Client: What is the target, and where does the binder sit on it?

Consultant: It is an HD/PDEase domain-containing protein from Bacteroidota. The binder lays two helices across a largely nonpolar patch on the target's N-terminal helices, bordered by polar and charged loops.

Client: These are the sequences.

Target: MNKIFKALEFAANRHKYQTRKGVGKIPYINHPIRVAKTLIDFDEDDSDLIVAALLHDVVEDTAQGEQQIKGLSDLILQMFGENVLLAVLEVTDNKSLSVEERKKMQVQLTPRLSDRAKKIKIADKICNIQDIIDDPPEGWSEDRKIAYLDWAKQVVSGARGLNHEMDAYFDEVYSTSMRKLE

Starting binder: MARRLDREFERVVSSEVKKANRLVKEYKRANGGRDLSVKELFDLMAKIIRKINLYQSVAIEEQEEEEEEEEE

In silico complex, binder last:
């Protein structure tokens, strides 16, 4: 079985009951698919990268505690290999930290991530900004949306330099979205 | 009843992925054994994503109904 299709099947089952935070309650699987598609659109089409993009929230969102994280990590290693596992873990937040601390850690750690993890970070932030405009989380003020965009720009600043066209696309999405928020 | 549709989600996803792999094999055979590119594989995924979304929405609704019934 092709490992990209295996990754889709795995992520779809792990995110089965999960939705995006917007009012539309869109099935979560659409997000990693869009992240992977964004990478492909900019010629970032290495198989391990695309598999890692499809799986990038599986550990963060579907495993709680050290034992579940280890078990899920061992399974990803067995099914998809070390390159995929390392990239997924690099983009997995430590949910024992507060939201504020996790946001600071993303800004601080992104410059030191692998190229694969940096590319996933940029593509993920592009998709999240688009979702904030198109299907915002319930109850978010305009100030909160603006704060997210500014934070996302800070995170992405540490990942730039790998794909000039994808960097430029992030800048376009950021600028267009900021103008809509006023 | 709701749990049967939930188990059906996993079966539908598995079935659609198997169909996609058969299409990959047919494509390779028709094109002299050439592997599909990542872009071509993703285009095949688009054919099954709609069905996955449909059945995932059903599974989400069934979970919400079960939680409401348990709270009564």

How should I read your answers?

Consultant: Every structure and binding effect here is a prediction and may be mistaken. Each variant is compared with the baseline, the best design up to that point. Substitutions are always in the binder.

Client: What does p.Asn21Tyr do?

Consultant: It is computed to be unfavorable. Asn21, in the binder's first helix, rests against target Met1 and hydrogen-bonds to the backbone of target Asn2. Tyrosine keeps only the Met1 contact. Losing that bond probably costs more than a new one, from binder Gln56 to the target's Gln18 backbone, returns.

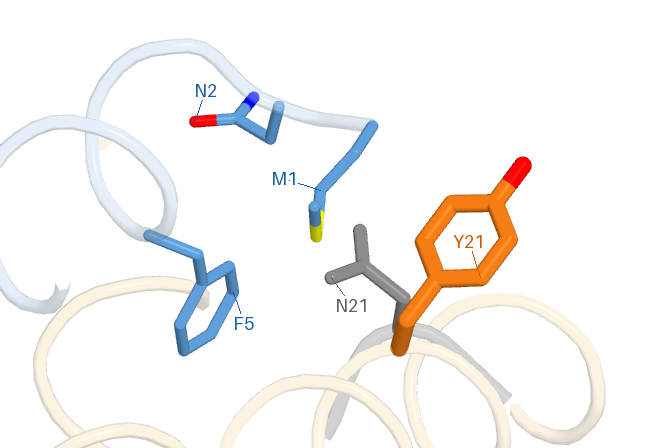
Position 21 in p.Asn21Tyr is shown by target Met1, Asn2 and Phe5, with the old side chain gray, the new one orange and target residues blue. In every panel, a dashed line is a polar contact in that particular model; the text goes by what most predictions agree on, which may be fewer bonds.

Client: And p.Ser14Asp/p.Phe42Asn?

Consultant: The pair is computed to be strongly unfavorable, with no reliable placement of the binder. Ser14 only grazes target Glu9, while Phe42, in the second helix, nestles among target Ile33, Ala36, Lys37, Ile40 and Ile50. A small polar residue in that greasy pocket could be responsible, as could an acid near Glu9.

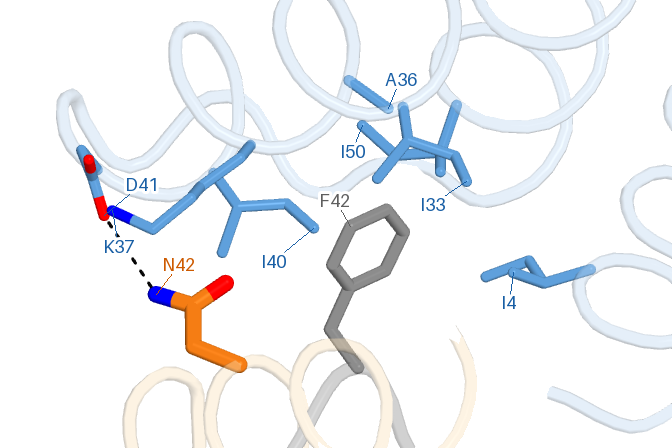
The p.Phe42Asn substitution is shown among target Ile33, Ala36, Lys37, Ile40 and Ile50.

Client: What about p.Leu41Ile/p.Phe42Tyr?

Consultant: That is computed to be neutral. Ile41 keeps leucine's contacts with target Asn2 and Phe5 and adds Ile4. Tyr42 hydrogen-bonds to the target's Ile33 backbone but gives up Ala36 and Ile50, so gains and losses may cancel.

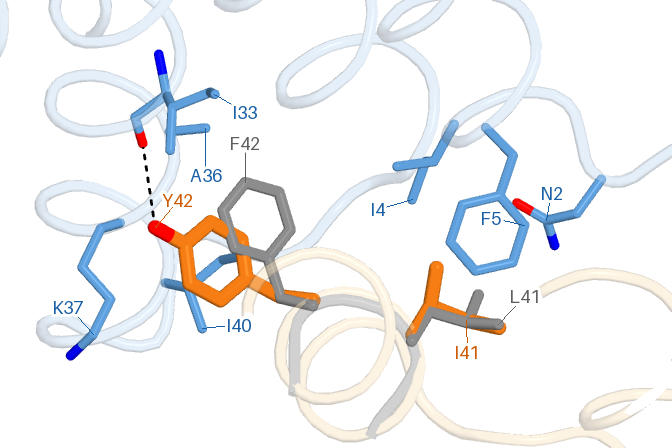
The p.Leu41Ile/p.Phe42Tyr pair appears with target Asn2, Ile4, Phe5, Ile33, Lys37 and Ile40.

Client: How does p.Ala20Phe fare?

Consultant: The change is computed to be unfavorable. Ala20 lies against target Phe5, and with phenylalanine there the complex cannot be modelled with confidence. The gap may be too narrow for a second ring.

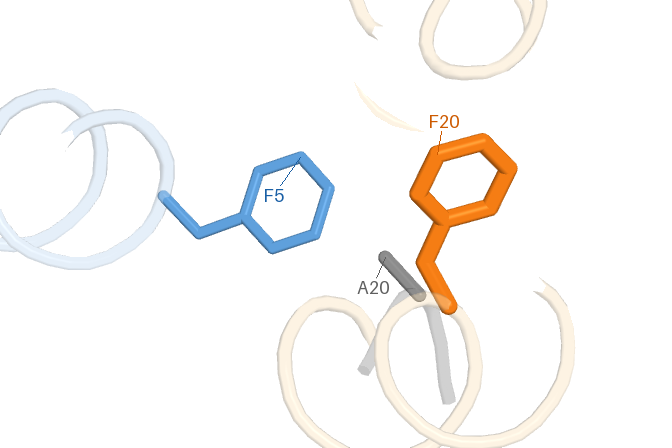
The p.Ala20Phe substitution is drawn beside target Phe5.

Client: Take p.Lys39Arg/p.Gln63Arg.

Consultant: This variant is computed to be favorable and becomes the baseline. Lys39 simply leans on target Ile40, whereas arginine also hydrogen-bonds to that residue's backbone and forms a salt bridge with target Asp43. Arg63 touches target Tyr17, as glutamine does. The new polar bonds are a plausible cause, but the two substitutions arrive together.

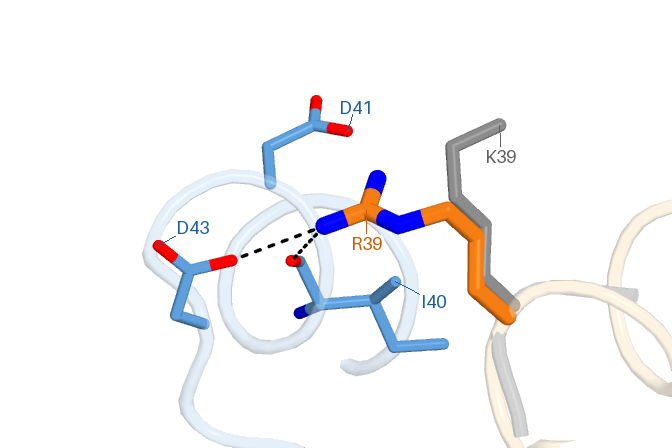
The p.Lys39Arg substitution is shown near target Ile40, Asp41 and Asp43.

Client: What happens with p.Phe42Trp?

Consultant: Tryptophan is computed to be favorable, and it is carried forward. In the baseline, Phe42 meets target Ile33, Ala36, Lys37 and Ile40. The larger ring keeps all four and reaches Ile50 and Leu54, although binder Val38 loses touch with Ile50. Fuller occupation of the nonpolar pocket likely explains the gain.

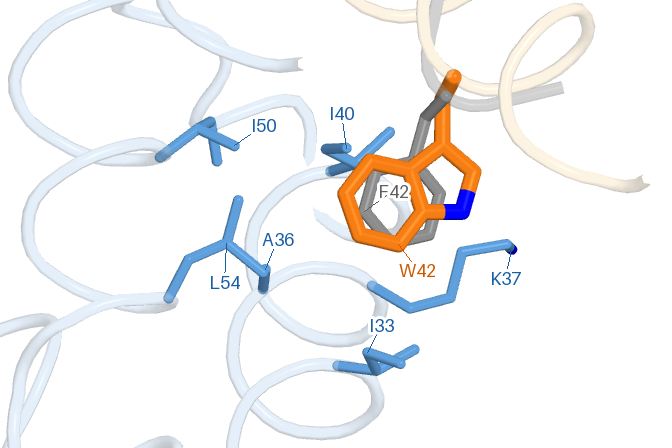
The p.Phe42Trp substitution is surrounded by target Ile33, Ala36, Lys37, Ile40, Ile50 and Leu54.

Client: And p.Val13Glu?

Consultant: Its effect is computed to be strongly unfavorable. Val13 sits against target Glu9, so glutamate puts two negative charges close together. Binder Phe9 also comes away from target Ala12 and Asn13, and binder Ile48 from target Leu8, suggesting that repulsion disturbs the neighboring packing.

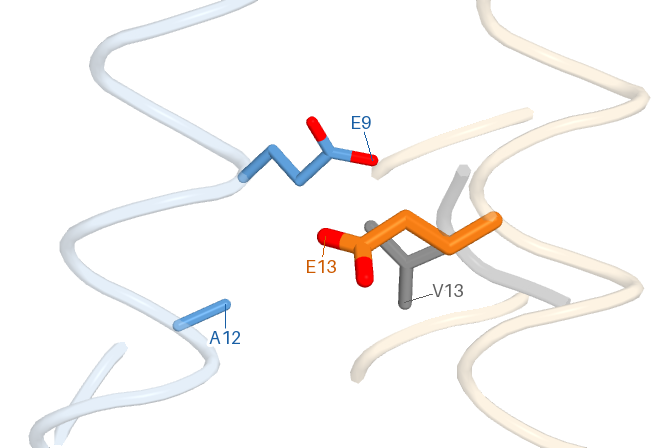
The p.Val13Glu substitution appears with target Glu9 and Ala12.

Client: What does p.Arg63Ser do?

Consultant: It is computed to make little difference, so Arg63 stays. Serine still touches target Tyr17, and binder Ala59 now does too. Position 63 apparently needs neither length nor charge, which points tentatively to Arg39 as the source of that pair's gain.

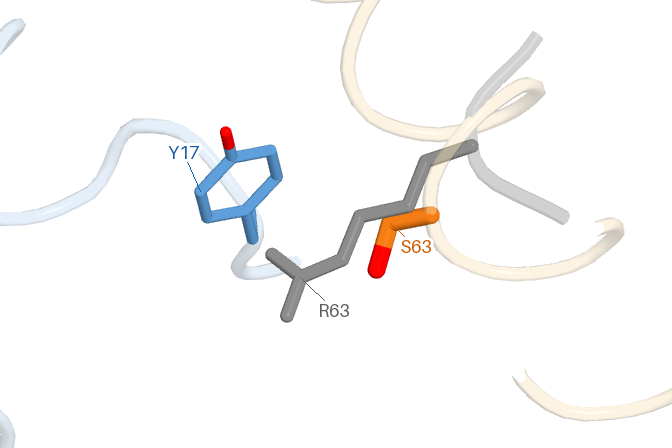
The p.Arg63Ser substitution is drawn next to target Tyr17.

Client: How about p.Arg39Lys/p.Leu44Met?

Consultant: Together they are computed to be neutral, and neither is kept. Lysine loses the hydrogen bond to the target's Ile40 backbone but retains the side-chain contact and, in this model, the salt bridge to Asp43. Met44 only brushes target Phe5, where leucine makes firmer contact. Reaching Asp43 may matter more than which basic residue does it, though the paired change leaves that open.

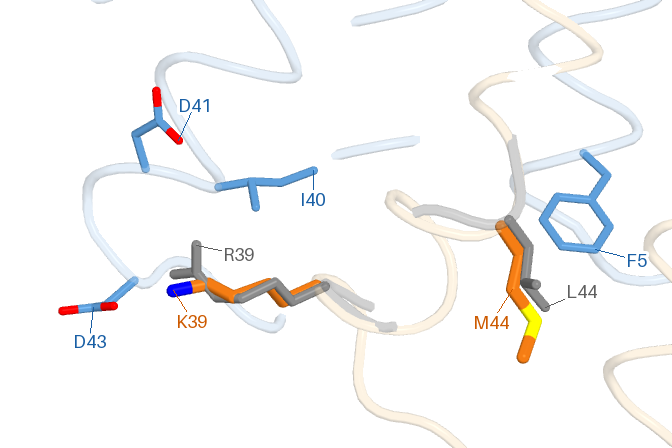
The p.Arg39Lys/p.Leu44Met pair is shown with target Phe5, Ile40, Asp41 and Asp43.

Client: What is the prediction for p.Ile52Trp?

Consultant: This one is computed to be strongly unfavorable. Ile52 fits among target Leu8, Ala12 and Ile29, while tryptophan trades Ile29 for Glu9. Elsewhere, binder Asp6 loses its salt bridge to target Lys16, and binder Trp42 its contact with target Ile50. Such distant losses suggest that the ring is too bulky and shifts the whole binder.

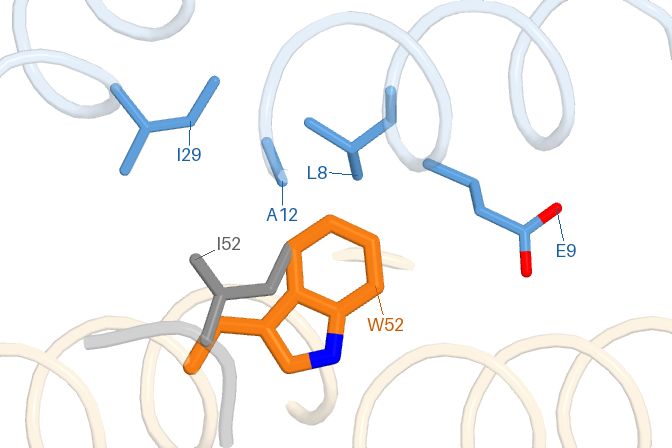
The p.Ile52Trp substitution appears among target Leu8, Glu9, Ala12 and Ile29.

Client: And p.Met45Ala/p.Ala59Leu?

Consultant: The combination is computed to be favorable and forms the new baseline. Met45 contacts target Ile4, Phe5 and Leu8, and alanine keeps only Phe5. Ala59 scarcely reaches target Tyr17, whereas leucine lies against target Lys16. Binder Val38 also gains a backbone hydrogen bond to target Asp45 and a contact with Asp46. Less bulk at 45 may let the helix settle, but Leu59 could contribute too.

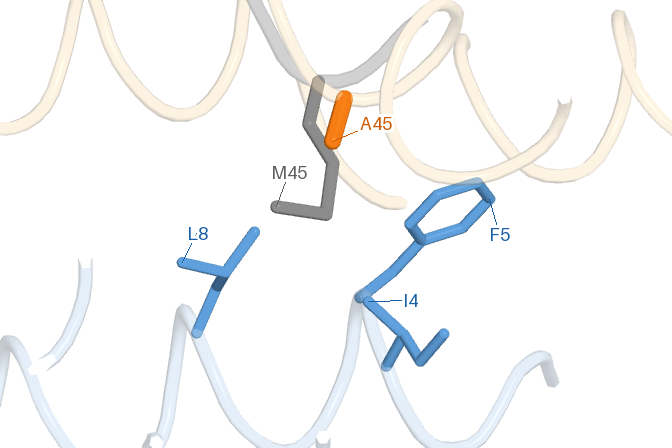
The p.Met45Ala substitution is drawn with target Ile4, Phe5 and Leu8.

Client: What follows from p.Ala45Leu?

Consultant: Leucine is computed to be unfavorable, so Ala45 remains. It adds target Leu8 to the Phe5 contact, yet binder Val38 loses its links to target Asp45 and Asp46. With Leu59 unchanged, this supports the idea that a small residue at 45 helps seat the start of the second helix.

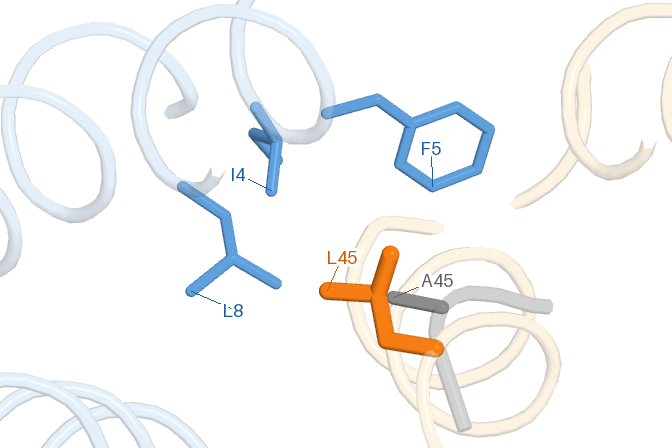
The p.Ala45Leu substitution is shown beside target Ile4, Phe5 and Leu8.

Client: What about p.Ser57Pro?

Consultant: It is computed to have no appreciable effect. Serine is only just within reach of target Pro27, and proline sits against it, while binder Gln56 loses target Ile29. Proline usually strains a helix, which might offset the added contact. Ser57 stays.

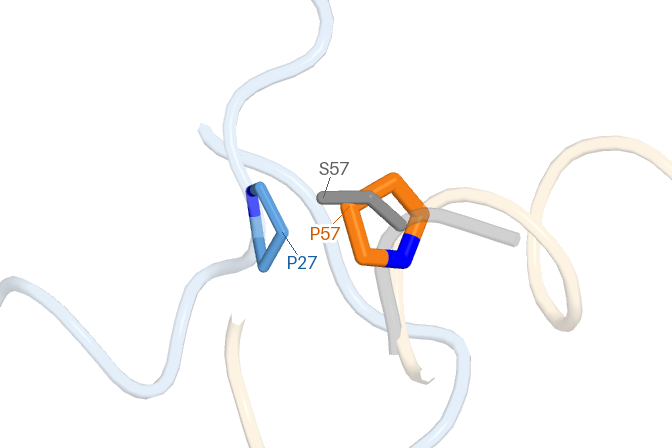
The p.Ser57Pro substitution appears next to target Pro27.

Client: And p.Arg22Glu/p.Ile48Leu?

Consultant: The pair is computed to be neutral. Position 22 has no lasting contact with the target under either charge, and Leu48 meets target Phe5 and Leu8 just as isoleucine does.

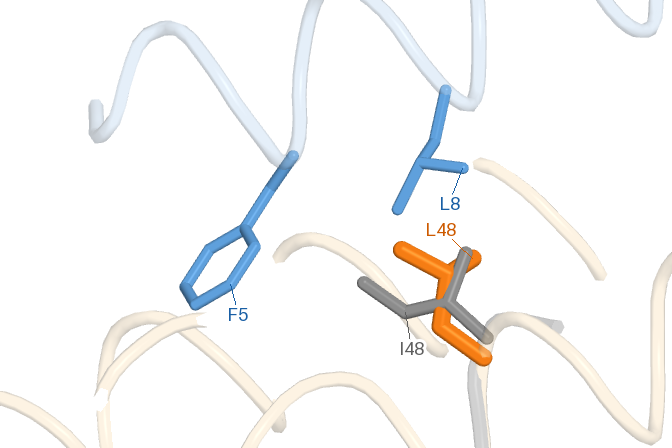
The p.Ile48Leu substitution from this pair is drawn with target Phe5 and Leu8.

Client: How does p.Glu62Gln compare?

Consultant: Removing that charge is computed to change little. Neither side chain engages the target consistently, which probably explains the indifference.

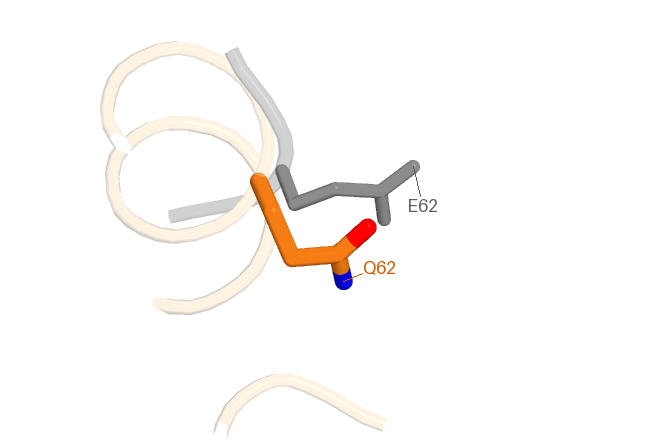
The p.Glu62Gln substitution is shown with no target residue near enough to draw.

Client: Consider p.Asp6Glu/p.Asn53Arg.

Consultant: These are computed to be neutral together, and are not retained. Glu6 preserves aspartate's salt bridge to target Lys16 and hydrogen bond to Tyr17. It also packs against both, while binder Phe9 slips off Lys16. Arg53 hydrogen-bonds to target Asn30 as asparagine does, so the longer side chains seem to do the same polar jobs.

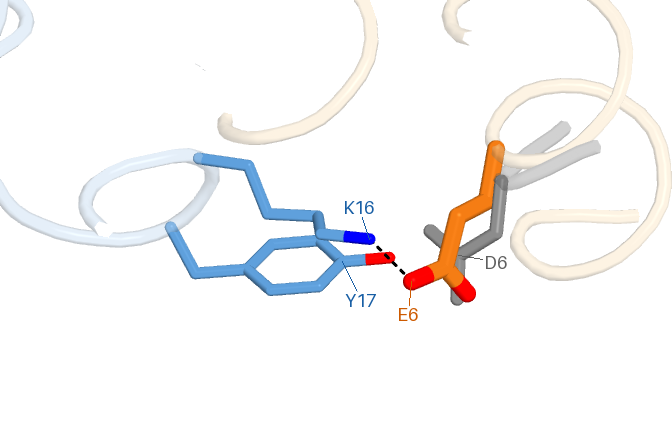
The p.Asp6Glu substitution appears with target Lys16 and Tyr17.

Client: And p.Ile48Leu alone?

Consultant: By itself it is also computed to be neutral, and Ile48 stays. Both isomers cover target Phe5 and Leu8, so the position of the branch seems unimportant here.

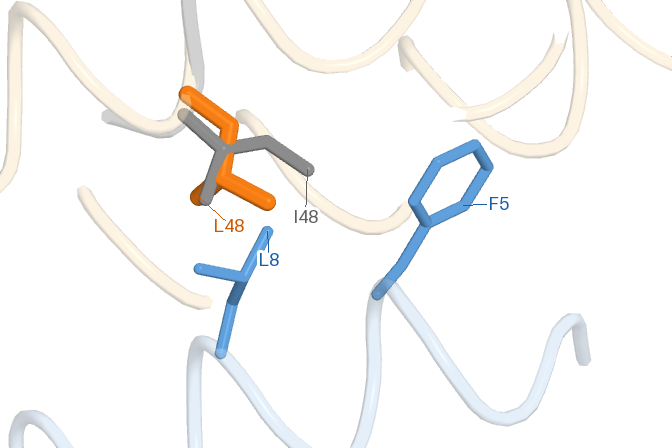
The lone p.Ile48Leu substitution is shown against target Phe5 and Leu8.

Client: Which design comes out best overall?

Consultant: The one carrying p.Lys39Arg/p.Phe42Trp/p.Met45Ala/p.Ala59Leu/p.Gln63Arg. It is computed to be far more favorable than the start, with a confidently modelled interface.

Final binder: MARRLDREFERVVSSEVKKANRLVKEYKRANGGRDLSVRELWDLAAKIIRKINLYQSVLIEEREEEEEEEEE

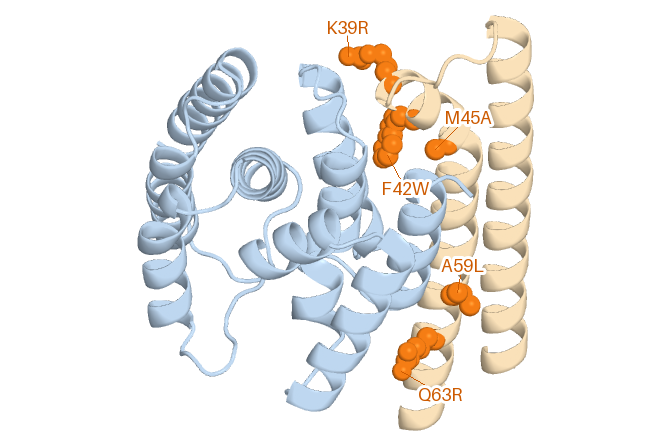
The final complex is shown with the target pale blue, the binder pale orange and side chains that differ from the start as orange spheres.

Client: So what does this target want from a binder?

Consultant: The predictions favor a nonpolar core with side chains sized to each spot. Binder position 42 does best with tryptophan, filling the pocket lined by target Ile33, Ala36, Ile40, Ile50 and Leu54. Alanine suits positions 20 and 45 against target Phe5. Medium aliphatic residues suit 13 beside target Glu9, 48 over Phe5 and Leu8, and 52 among Leu8, Ala12 and Ile29.

Around that core, the favored design has binder Asp6 and Glu10 pairing with target Lys16, and Leu59 lying against it. A basic residue at 39 reaches target Asp43, while binder Asn21, Val38 and Gln56 hydrogen-bond to the target's backbone and Asn53 to target Asn30. Binder positions 22, 62 and 63 appear tolerant.

The models argue against large rings at 20, 21 and 52, leucine at 45, an acid at 13 facing target Glu9 and, less certainly, a small polar residue at 42.